# Reshaping an antibody against an SseB domain protein

The target is an Enterococcus protein containing the C-terminal domain of the enhanced serine sensitivity protein SseB. Its binding site spans helices, strands and loops, mixing hydrophobic patches with acidic and basic side chains.

Target sequence: MSIGIPREYPEFFVDKCKKIFKKETKINKAFLLQMVRKNLQKSYLLVIDSKDEDQILPYVSISNKVQKYLGKEDILDIISLNSDFGRNVTKEYNPFYEK

Starting antibody Fv: VH: QVQLPESGPRLVKPSETLSLTCSVSGESRGGFIYAWTWIRQHPGKGLEWIGNIYFTGRTEYSPSLKTRLTISIDTSKNQFYLRLNSATAADTAVYYCARGRYEEDSGGNFSLVIDVWGQGTTVTVSS VL: DIVMTQSPLSLPVTPGEPASISCRSSQSLVDSDGSNYLDWYLQKPGQSPQLLIYLASNRYSGVPDRFSGSGSGTYFTLKISRVEAEDVGVYYCMQTVEIPYTFGQGTKVEIK

Backbone model:
């Protein structure tokens, strides 16, 4: 699976995320990547450093707040930076949001 | 450890809806990409992937089942569900719920692998 | 759909001897990252399947080193260097390069 910065960077979505995350005092950092497989649908990957790492409901809440700023056919996945996967895919990139 | 017991009716009449519940127990941290998976095993045949659901509610369906298939999730209950409409005898199988997880190799590549399987539940579609 | 074909379908073995199972795919399992999206599972009698090998050659955590995977493109092999009694069951290869994800038909390994 290829993971990196989206070729067509979704600036409107990112700008909305920044505004929403400034109000979310528990979010420290956020990265936006895209997961690409040759024969599978592309997925945006939002990687979040948050103080609520043990709970799934904050990530569902984030998804519900931001999904509408993507196109209807756009897929969004959200993960914790505090995971082996999250740390590995972000190590070569800069966050788009940092508190 | 994560456990994935399946539950639901074991006998389904033809043309009726096959419905199963997978209850997720054990430690599952939010924000990880898990593909909550349904797989079935037909009598005397091999394994068939049915579909995945993610905590966001997005799904991936086997194209051969897609028109009859609904997978859904209730994150507040740690449960995900299988509905397969218009059941036929061909739907008789052992149904597994399972967990897909991204696993990394030494080169930094990732694959979605099925790392935890439920014990399976037999569903028979018969008059 | 990618058709996965295993050989042999039945493999009687003697404990202590090597065993080899092949898996062929109707299309390449290589994706844009150069990796081969081929996994191996073992279903022991009366149990659910368990992961052995992922991305063609990587042993999953806790899998004994007598199991090894190799191959690329459309042809893959699972080898057991010295078969033990607990290795009996049905072995499946699975591709995850495209939907629908598909399994081979299985190879039943049993003691002679």
């Amino acid at each position: 699976m290829s993971i990196g910065i989206p070729r067509e960077y979704p600036e409107f979505f990112v700008d909305k995320c920044k505004k929403i995350f400034k109000k979310e005092t528990k979010i420290n950092k956020a990265f936006l990547l895209q997961m690409v497989r040759k024969n599978l649908q592309k997925s945006y990957l939002l990687v979040i450093d948050s103080k609520d790492e043990d709970q799934i409901l904050p990530y569902v809440s984030i998804s519900n707040k931001v999904q509408k700023y993507l196109g209807k056919e756009d897929i969004l996945d959200i993960i914790s930076l505090n995971s082996d996967f999250g740390r590995n895919v972000t190590k070569e990139y800069n966050p788009f949001y940092e508190k | 450890q994560v456990q994935l017991p399946e539950s639901g009716p074991r006998l389904v009449k033809p043309s009726e809806t096959l419905s199963l519940t997978c209850s997720v127990s054990g430690e599952s941290r939010g924000g990880f990409i898990y593909a909550w998976t349904w797989i079935r095993q037909h009598p005397g045949k091999g394994l068939e992937w049915i579909g995945n659901i993610y905590f966001t509610g997005r799904t991936e369906y086997s194209p051969s089942l897609k028109t009859r298939l609904t997978i859904s999730i209730d994150t507040s209950k740690n449960q995900f569900y299988l509905r397969l409409n218009s059941a036929t005898a061909a739907d008789t199988a052992v149904y597994y719920c399972a967990r897909g997880r991204y696993e990394e190799d030494s080169g930094g590549n990732f694959s979605l692998v099925i790392d935890v399987w439920g014990q399976g539940t037999t569903v028979t579609v018969s008059s | 759909d990618i058709v996965m074909t295993q050989s042999p379908l039945s493999l009687p073995v003697t404990p202590g001897e090597p065993a080899s199972i092949s898996c062929r795919s109707s299309q390449s399992l290589v994706d844009s990252d150069g990796s081969n999206y081929l996994d191996w599972y073992l279903q022991k009698p009366g149990q659910s399947p368990q992961l052995l090998i992922y991305l063609a050659s990587n042993r999953y955590s806790g899998v004994p080193d007598r199991f090894s995977g190799s191959g690329s493109g459309t042809y893959f092999t699972l080898k057991i260097s010295r078969v033990e009694a607990e290795d009996v069951g049905v072995y499946y290869c699975m591709q995850t390069v495209e939907i629908p994800y598909t399994f081979g038909q299985g190879t039943k390994v049993e003691i002679k």

Antibody residues are labelled HC (heavy chain) or LC (light chain) and numbered sequentially along each chain; unlabelled residues belong to the target. Every structure and binding outcome here is computed, and nothing is measured. Each step tests swaps against the baseline, the best design so far, which changes only when a variant improves on it.

## 1. LC position 31

The swap is D to E at LC position 31, where aspartate forms a salt bridge with R37 and a hydrogen bond with the K38 backbone. It is expected to weaken binding greatly. The variant cannot be placed reliably, so its contacts are unknown. Because the charge is unchanged, the extra length is the likely problem.

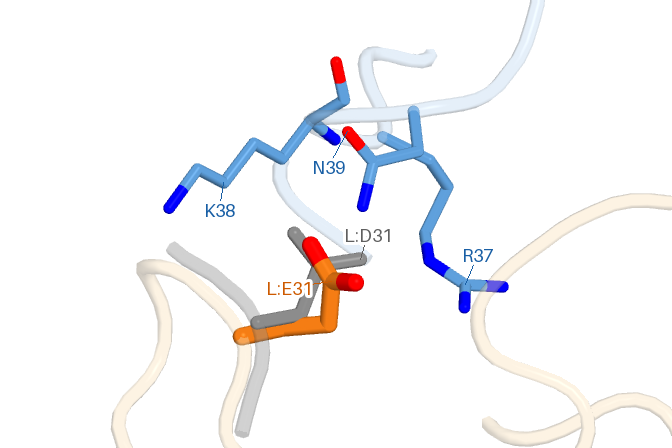
D (gray) to E (orange) at LC position 31, overlaid on the earlier pose, with target R37, K38 and N39 in blue. Throughout, dashed lines are the polar contacts of just the one model drawn; the discussion ignores those that don't recur across predictions.

## 2. LC position 32

This step tries S to M at LC position 32, a CDR-L1 serine without stable target contacts. Introducing it keeps predicted affinity about the same, so the baseline stays. Methionine rests against V36, R37 and K38, but HC I33 and HC F55 lose some packing, which may cancel the benefit.

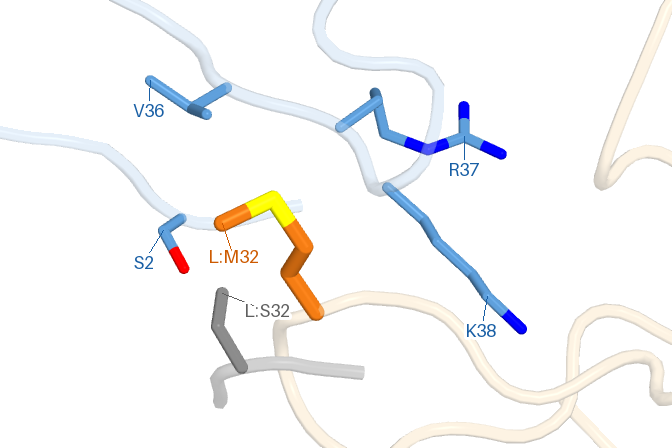
S to M at LC position 32, with target S2, V36, R37 and K38.

## 3. HC positions 32 and 54

F to D at HC position 32 accompanies Y to F at HC position 54. The old rings only graze I79 and D77, respectively. Introduced into the baseline, the pair produces a predicted gain in binding, and both swaps carry forward.

HC D32 hydrogen-bonds to the backbone of D84 and F85, despite the like charge on D84, while HC F54 stays peripheral. HC Y34 gains a bond to D77 as HC I33 loses packing. The new bonds plausibly help, but this step isolates neither swap.

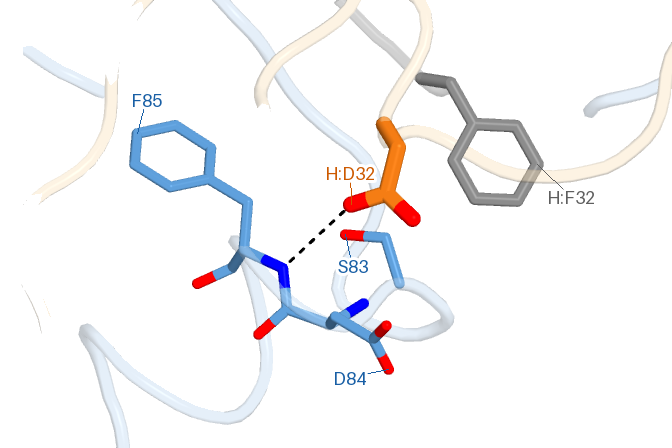
F to D at HC position 32, with the old binder overlaid on the new pose beside target S83, D84 and F85.

## 4. HC position 56

The swap is T to S at HC position 56, where the CDR-H2 threonine nestles against S63, D77 and I78. Its predicted effect on binding, judged against the baseline, is a reduction. Serine keeps I78 and bonds to S63 through its own backbone, but loses D77. Threonine's methyl group probably fills useful space.

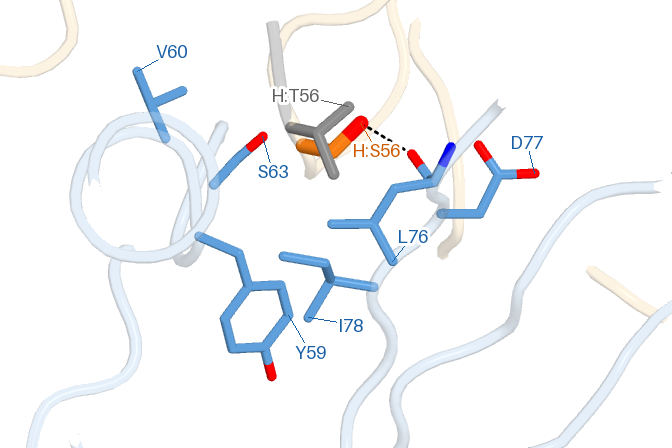
T to S at HC position 56, with target S63, D77 and I78.

## 5. HC position 34

Y to D at HC position 34 replaces a CDR-H1 tyrosine that bonds to D77 and lies against I79. Given this swap, modelled binding drops. Aspartate touches only F85, and HC D32 loses its bonds to the target backbone. An acid is probably a poor substitute for a hydrogen-bond donor facing D77.

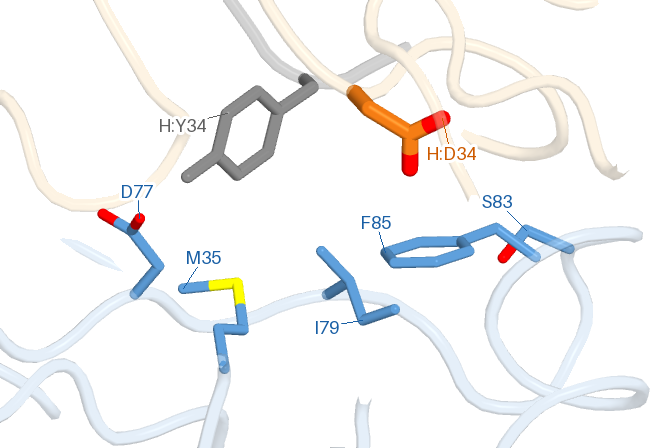
Y to D at HC position 34, with target D77, I79 and F85.

## 6. HC position 28

S to K at HC position 28 replaces a serine that brushes E53 and D54. The swap is expected to weaken binding. Lysine finds no lasting partner, and LC S32 loses its bonds to S2 and V36. The local contacts do not explain the loss, but they show that nearby acids do not guarantee a salt bridge.

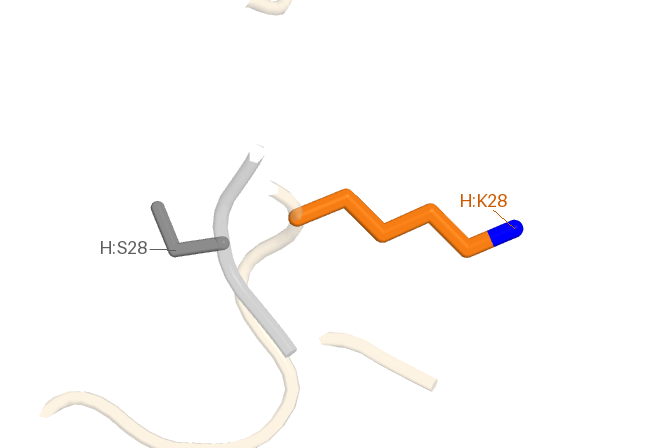
S to K at HC position 28, with no target residue near enough to draw.

## 7. HC position 30

The swap is G to Q at HC position 30, a glycine with no regular target contact. Introducing it lowers predicted affinity. Glutamine also lacks a partner, and LC S32 loses its bond to S2. The contacts explain little; perhaps CDR-H1 needs a backbone shape that glycine adopts more easily.

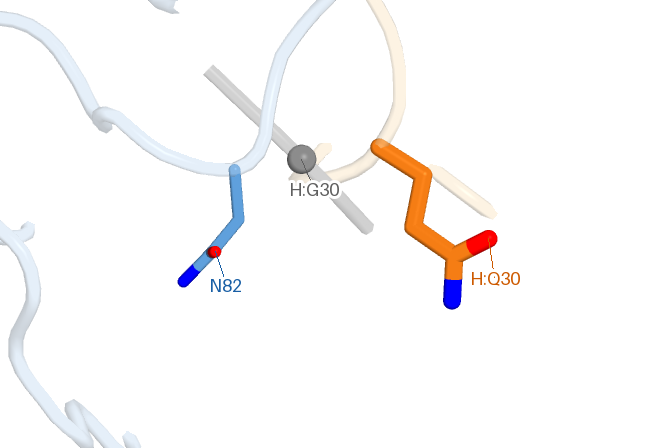
G to Q at HC position 30, with target N82.

## 8. HC position 102 and LC position 31

Y to I at HC position 102 comes with D to E at LC position 31. The CDR-H3 tyrosine contacts M1 and F85, while the aspartate holds R37 and K38. Introduced into the baseline, the pair produces a predicted loss in binding.

Isoleucine keeps F85 but misses M1. Glutamate retains the salt bridge and the bond to K38, yet no longer packs against R37. Either lost contact could matter.

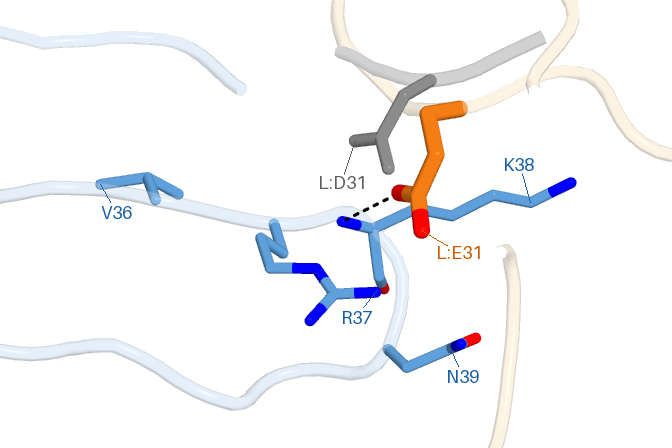
D to E at LC position 31, with target V36, R37, K38 and N39.

## 9. HC position 28 and LC position 32

This step combines S to H at HC position 28 with S to E at LC position 32. The first serine skims E53 and D54; the second bonds to S2 and the V36 backbone. The computed effect on binding is a reduction.

Histidine reaches I56 and glutamate leans on K38 without a salt bridge. That packing may not repay the lost hydrogen bonds, though the swaps cannot be judged separately.

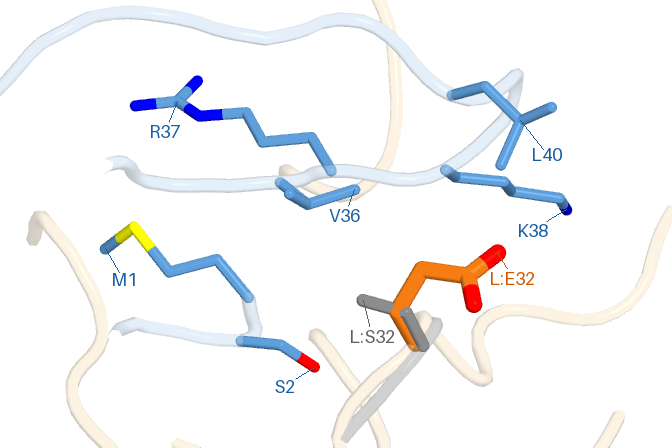
S to E at LC position 32, with target S2, V36 and K38.

## 10. HC positions 32 and 56

D to S at HC position 32 joins T to S at HC position 56. The aspartate bonds to the D84 and F85 backbone, and the threonine contacts S63, D77 and I78. Given both swaps, predicted binding drops.

HC S32 keeps the F85 bond but loses D84, while HC S56 bonds to S63 and L76 but loses D77. The latter swap is unfavorable alone, so the former's share is unclear.

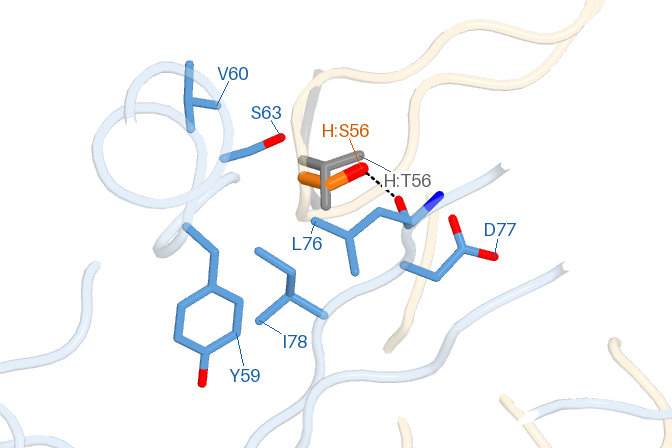
T to S at HC position 56, with target S63, L76, D77 and I78.

## 11. LC position 37

Y to R at LC position 37 replaces a tyrosine that bonds to the M1 backbone and rests on target R37. The swap is expected to weaken binding. The new arginine only grazes M1, and LC D31 loses packing against K38. A positive charge near target R37 is a plausible liability.

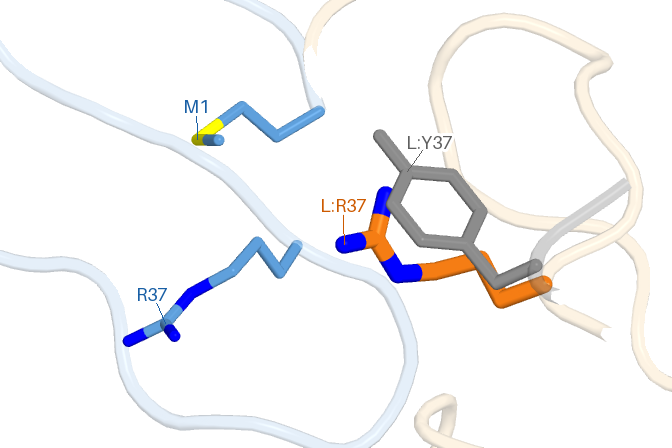
Y to R at LC position 37, with target M1 and R37.

## 12. HC position 34

The swap is Y to Q at HC position 34, whose tyrosine engages D77 and I79. Introducing it lowers modelled affinity. Glutamine just reaches I78 and I79 and makes no bond to D77. Together with step 5, this suggests that the site favors a ring that both packs and positions a hydroxyl.

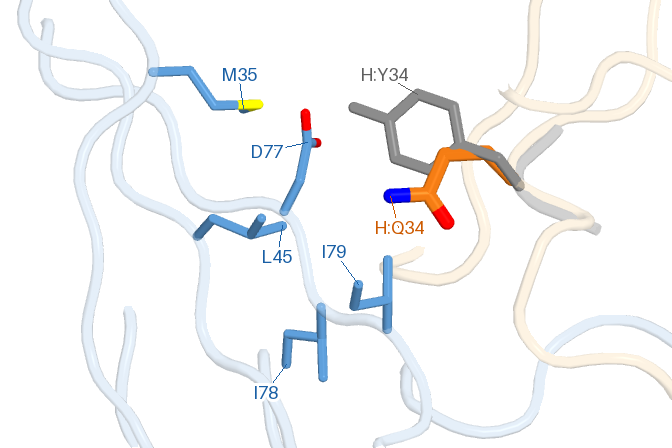
Y to Q at HC position 34, with target D77, I78 and I79.

## 13. HC position 32

D to T at HC position 32 removes the aspartate that contacts S83, D84 and F85. Introduced into the baseline, it produces a predicted loss in binding. Threonine merely brushes S83, and HC Y34 lets go of D77 and I79. The branched side chain may rearrange CDR-H1, besides giving up the backbone bonds.

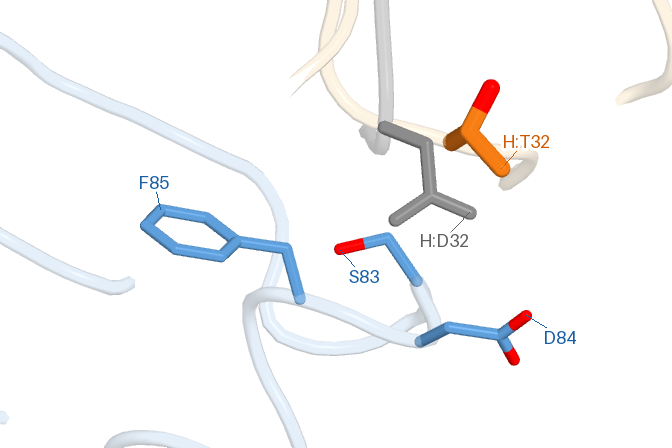
D to T at HC position 32, with target S83, D84 and F85.

## 14. HC position 32

D to Q at HC position 32 puts a longer, neutral amide where aspartate bonds to the D84 and F85 backbone. Judged against the baseline, the predicted effect on binding is a reduction. Glutamine touches both residues but bonds to neither. In this pose, those bonds seem to outweigh any repulsion from D84.

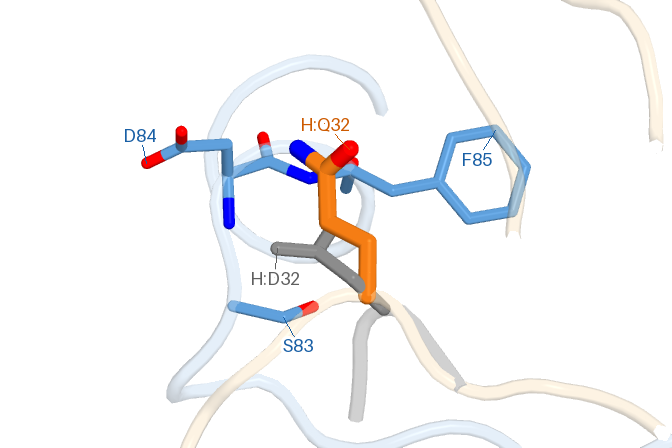
D to Q at HC position 32, with target S83, D84 and F85.

## 15. LC position 37

Y to I at LC position 37 replaces the tyrosine contacting target M1 and R37. Given this swap, predicted binding rises, and the variant becomes the baseline.

Isoleucine scarcely meets M1, but the antibody shifts on the target. HC G31 forms a backbone bond with S80, HC I33 meets M35 and D77, and HC D32 loses both its bond and its like-charge contact with D84. The gain probably comes from this repositioning. Arginine gives up the same tyrosine contacts, so isoleucine's smaller size or neutrality may be the difference.

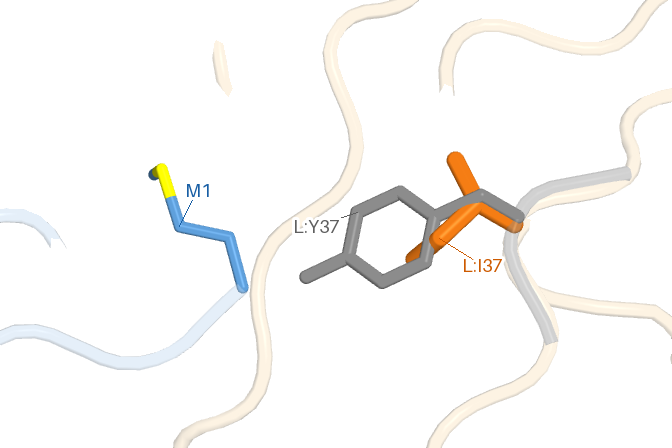
Y to I at LC position 37, with the old binder overlaid on the new pose beside target M1.

## 16. HC position 55

The swap is F to L at HC position 55, whose ring has no stable contact in the current pose. It is expected to improve binding and carries forward.

The pose moves again. Leucine settles against P58 and Y59, and its backbone bonds to that of Y59. HC V24 regains I56, while the contacts just gained by HC G31 and HC I33 disappear. A smaller hydrophobic side chain may fit this target loop more closely.

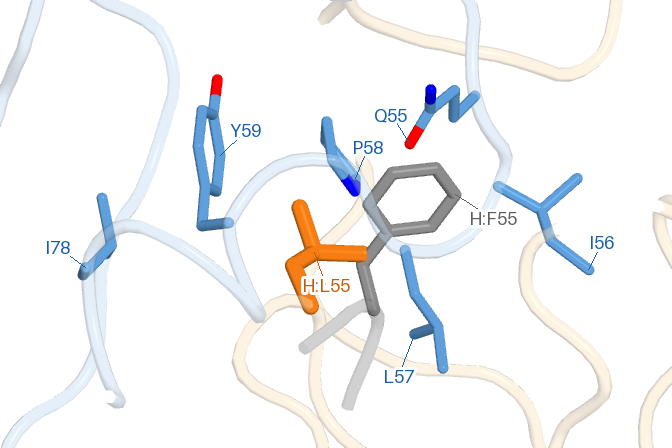
F to L at HC position 55, with target I56, P58 and Y59.

## 17. HC position 54

F to Y at HC position 54 restores the starting residue where phenylalanine lightly touches L57 and D77. Introducing it raises predicted affinity, making a new baseline.

Tyrosine's own contacts are equally faint, but HC Y34 regains D77 and I79, while HC D32 loses bonds to S83 and F85. The benefit is probably indirect. It also hints that the aspartate drives the gain in step 3, although the surroundings now differ.

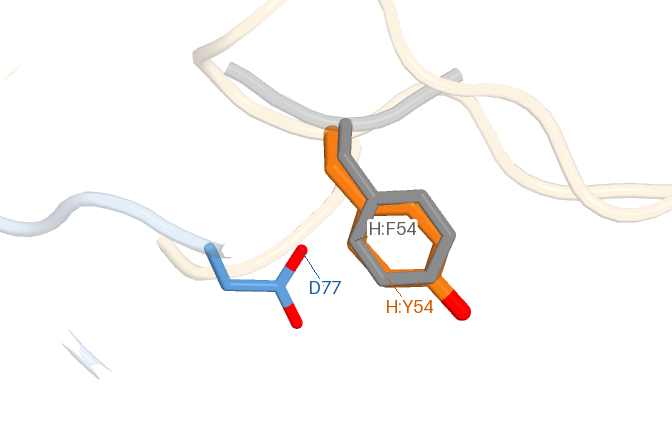
F to Y at HC position 54, with target D77.

## 18. HC positions 58 and 102

R to Y at HC position 58 accompanies Y to I at HC position 102. The arginine lies against I75 and forms a salt bridge with D77; the old tyrosine contacts M1 and F85. Introduced into the baseline, the pair produces a large predicted loss in binding.

No trustworthy pose emerges, so the new contacts are unknown. Removing the charge that pairs with D77 is a plausible cause, but neither swap is tested alone.

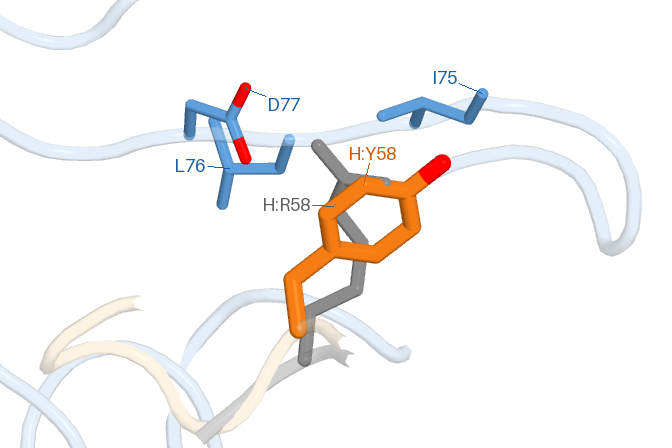
R to Y at HC position 58, overlaid on the earlier pose, with target I75, L76 and D77.

## The resulting design

The best design is the baseline from step 17. It carries F to D at HC position 32, F to L at HC position 55 and Y to I at LC position 37. It is predicted to bind far better than the start, with a confidently modelled interface.

Final sequence: VH: QVQLPESGPRLVKPSETLSLTCSVSGESRGGDIYAWTWIRQHPGKGLEWIGNIYLTGRTEYSPSLKTRLTISIDTSKNQFYLRLNSATAADTAVYYCARGRYEEDSGGNFSLVIDVWGQGTTVTVSS VL: DIVMTQSPLSLPVTPGEPASISCRSSQSLVDSDGSNILDWYLQKPGQSPQLLIYLASNRYSGVPDRFSGSGSGTYFTLKISRVEAEDVGVYYCMQTVEIPYTFGQGTKVEIK

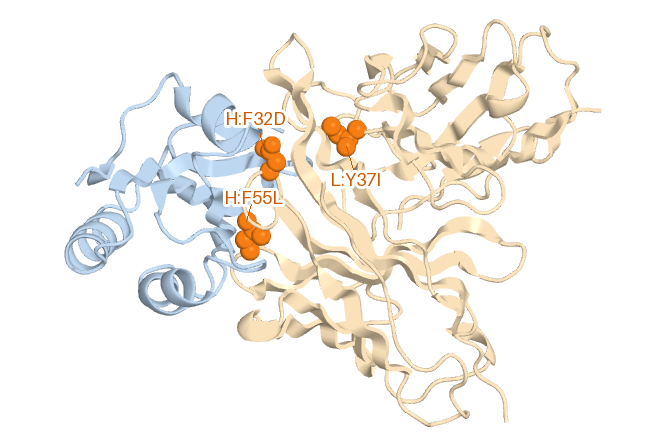
The whole final complex, with the target pale blue, the binder pale orange and side chains that differ from the start as orange spheres.

## What this target wants from a binder

Around target D77, the predictions favor arginine at HC 58 for a salt bridge, tyrosine at HC 34 for packing and a hydrogen bond, and threonine at HC 56. Tyrosine at HC 54 seems to help indirectly. Near D84, they favor aspartate at HC 32 to engage the backbone, while HC R101 pairs with the target's acid.

Hydrophobic side chains cover other patches. Leucine at HC 55 meets P58 and Y59, while HC W36 and framework residues HC V24, HC I73 and HC F80 gather around I56. The rings of HC Y102 and HC F110 contact M1 and F85.

Along M1, S2, R37 and K38, the models favor a short acid at LC 31, supported by hydrogen bonds from LC S32 and LC D33, although methionine is tolerated at LC 32 in the starting design. At LC 37 they prefer uncharged isoleucine.

The predictions argue against lengthening LC D31, replacing HC G30 with glutamine, trimming HC T56, trading HC D32 or HC Y34 for the polar alternatives tried, and adding positive charge at HC 28 or LC 37. They also strongly disfavor the joint swap at HC R58 and HC Y102.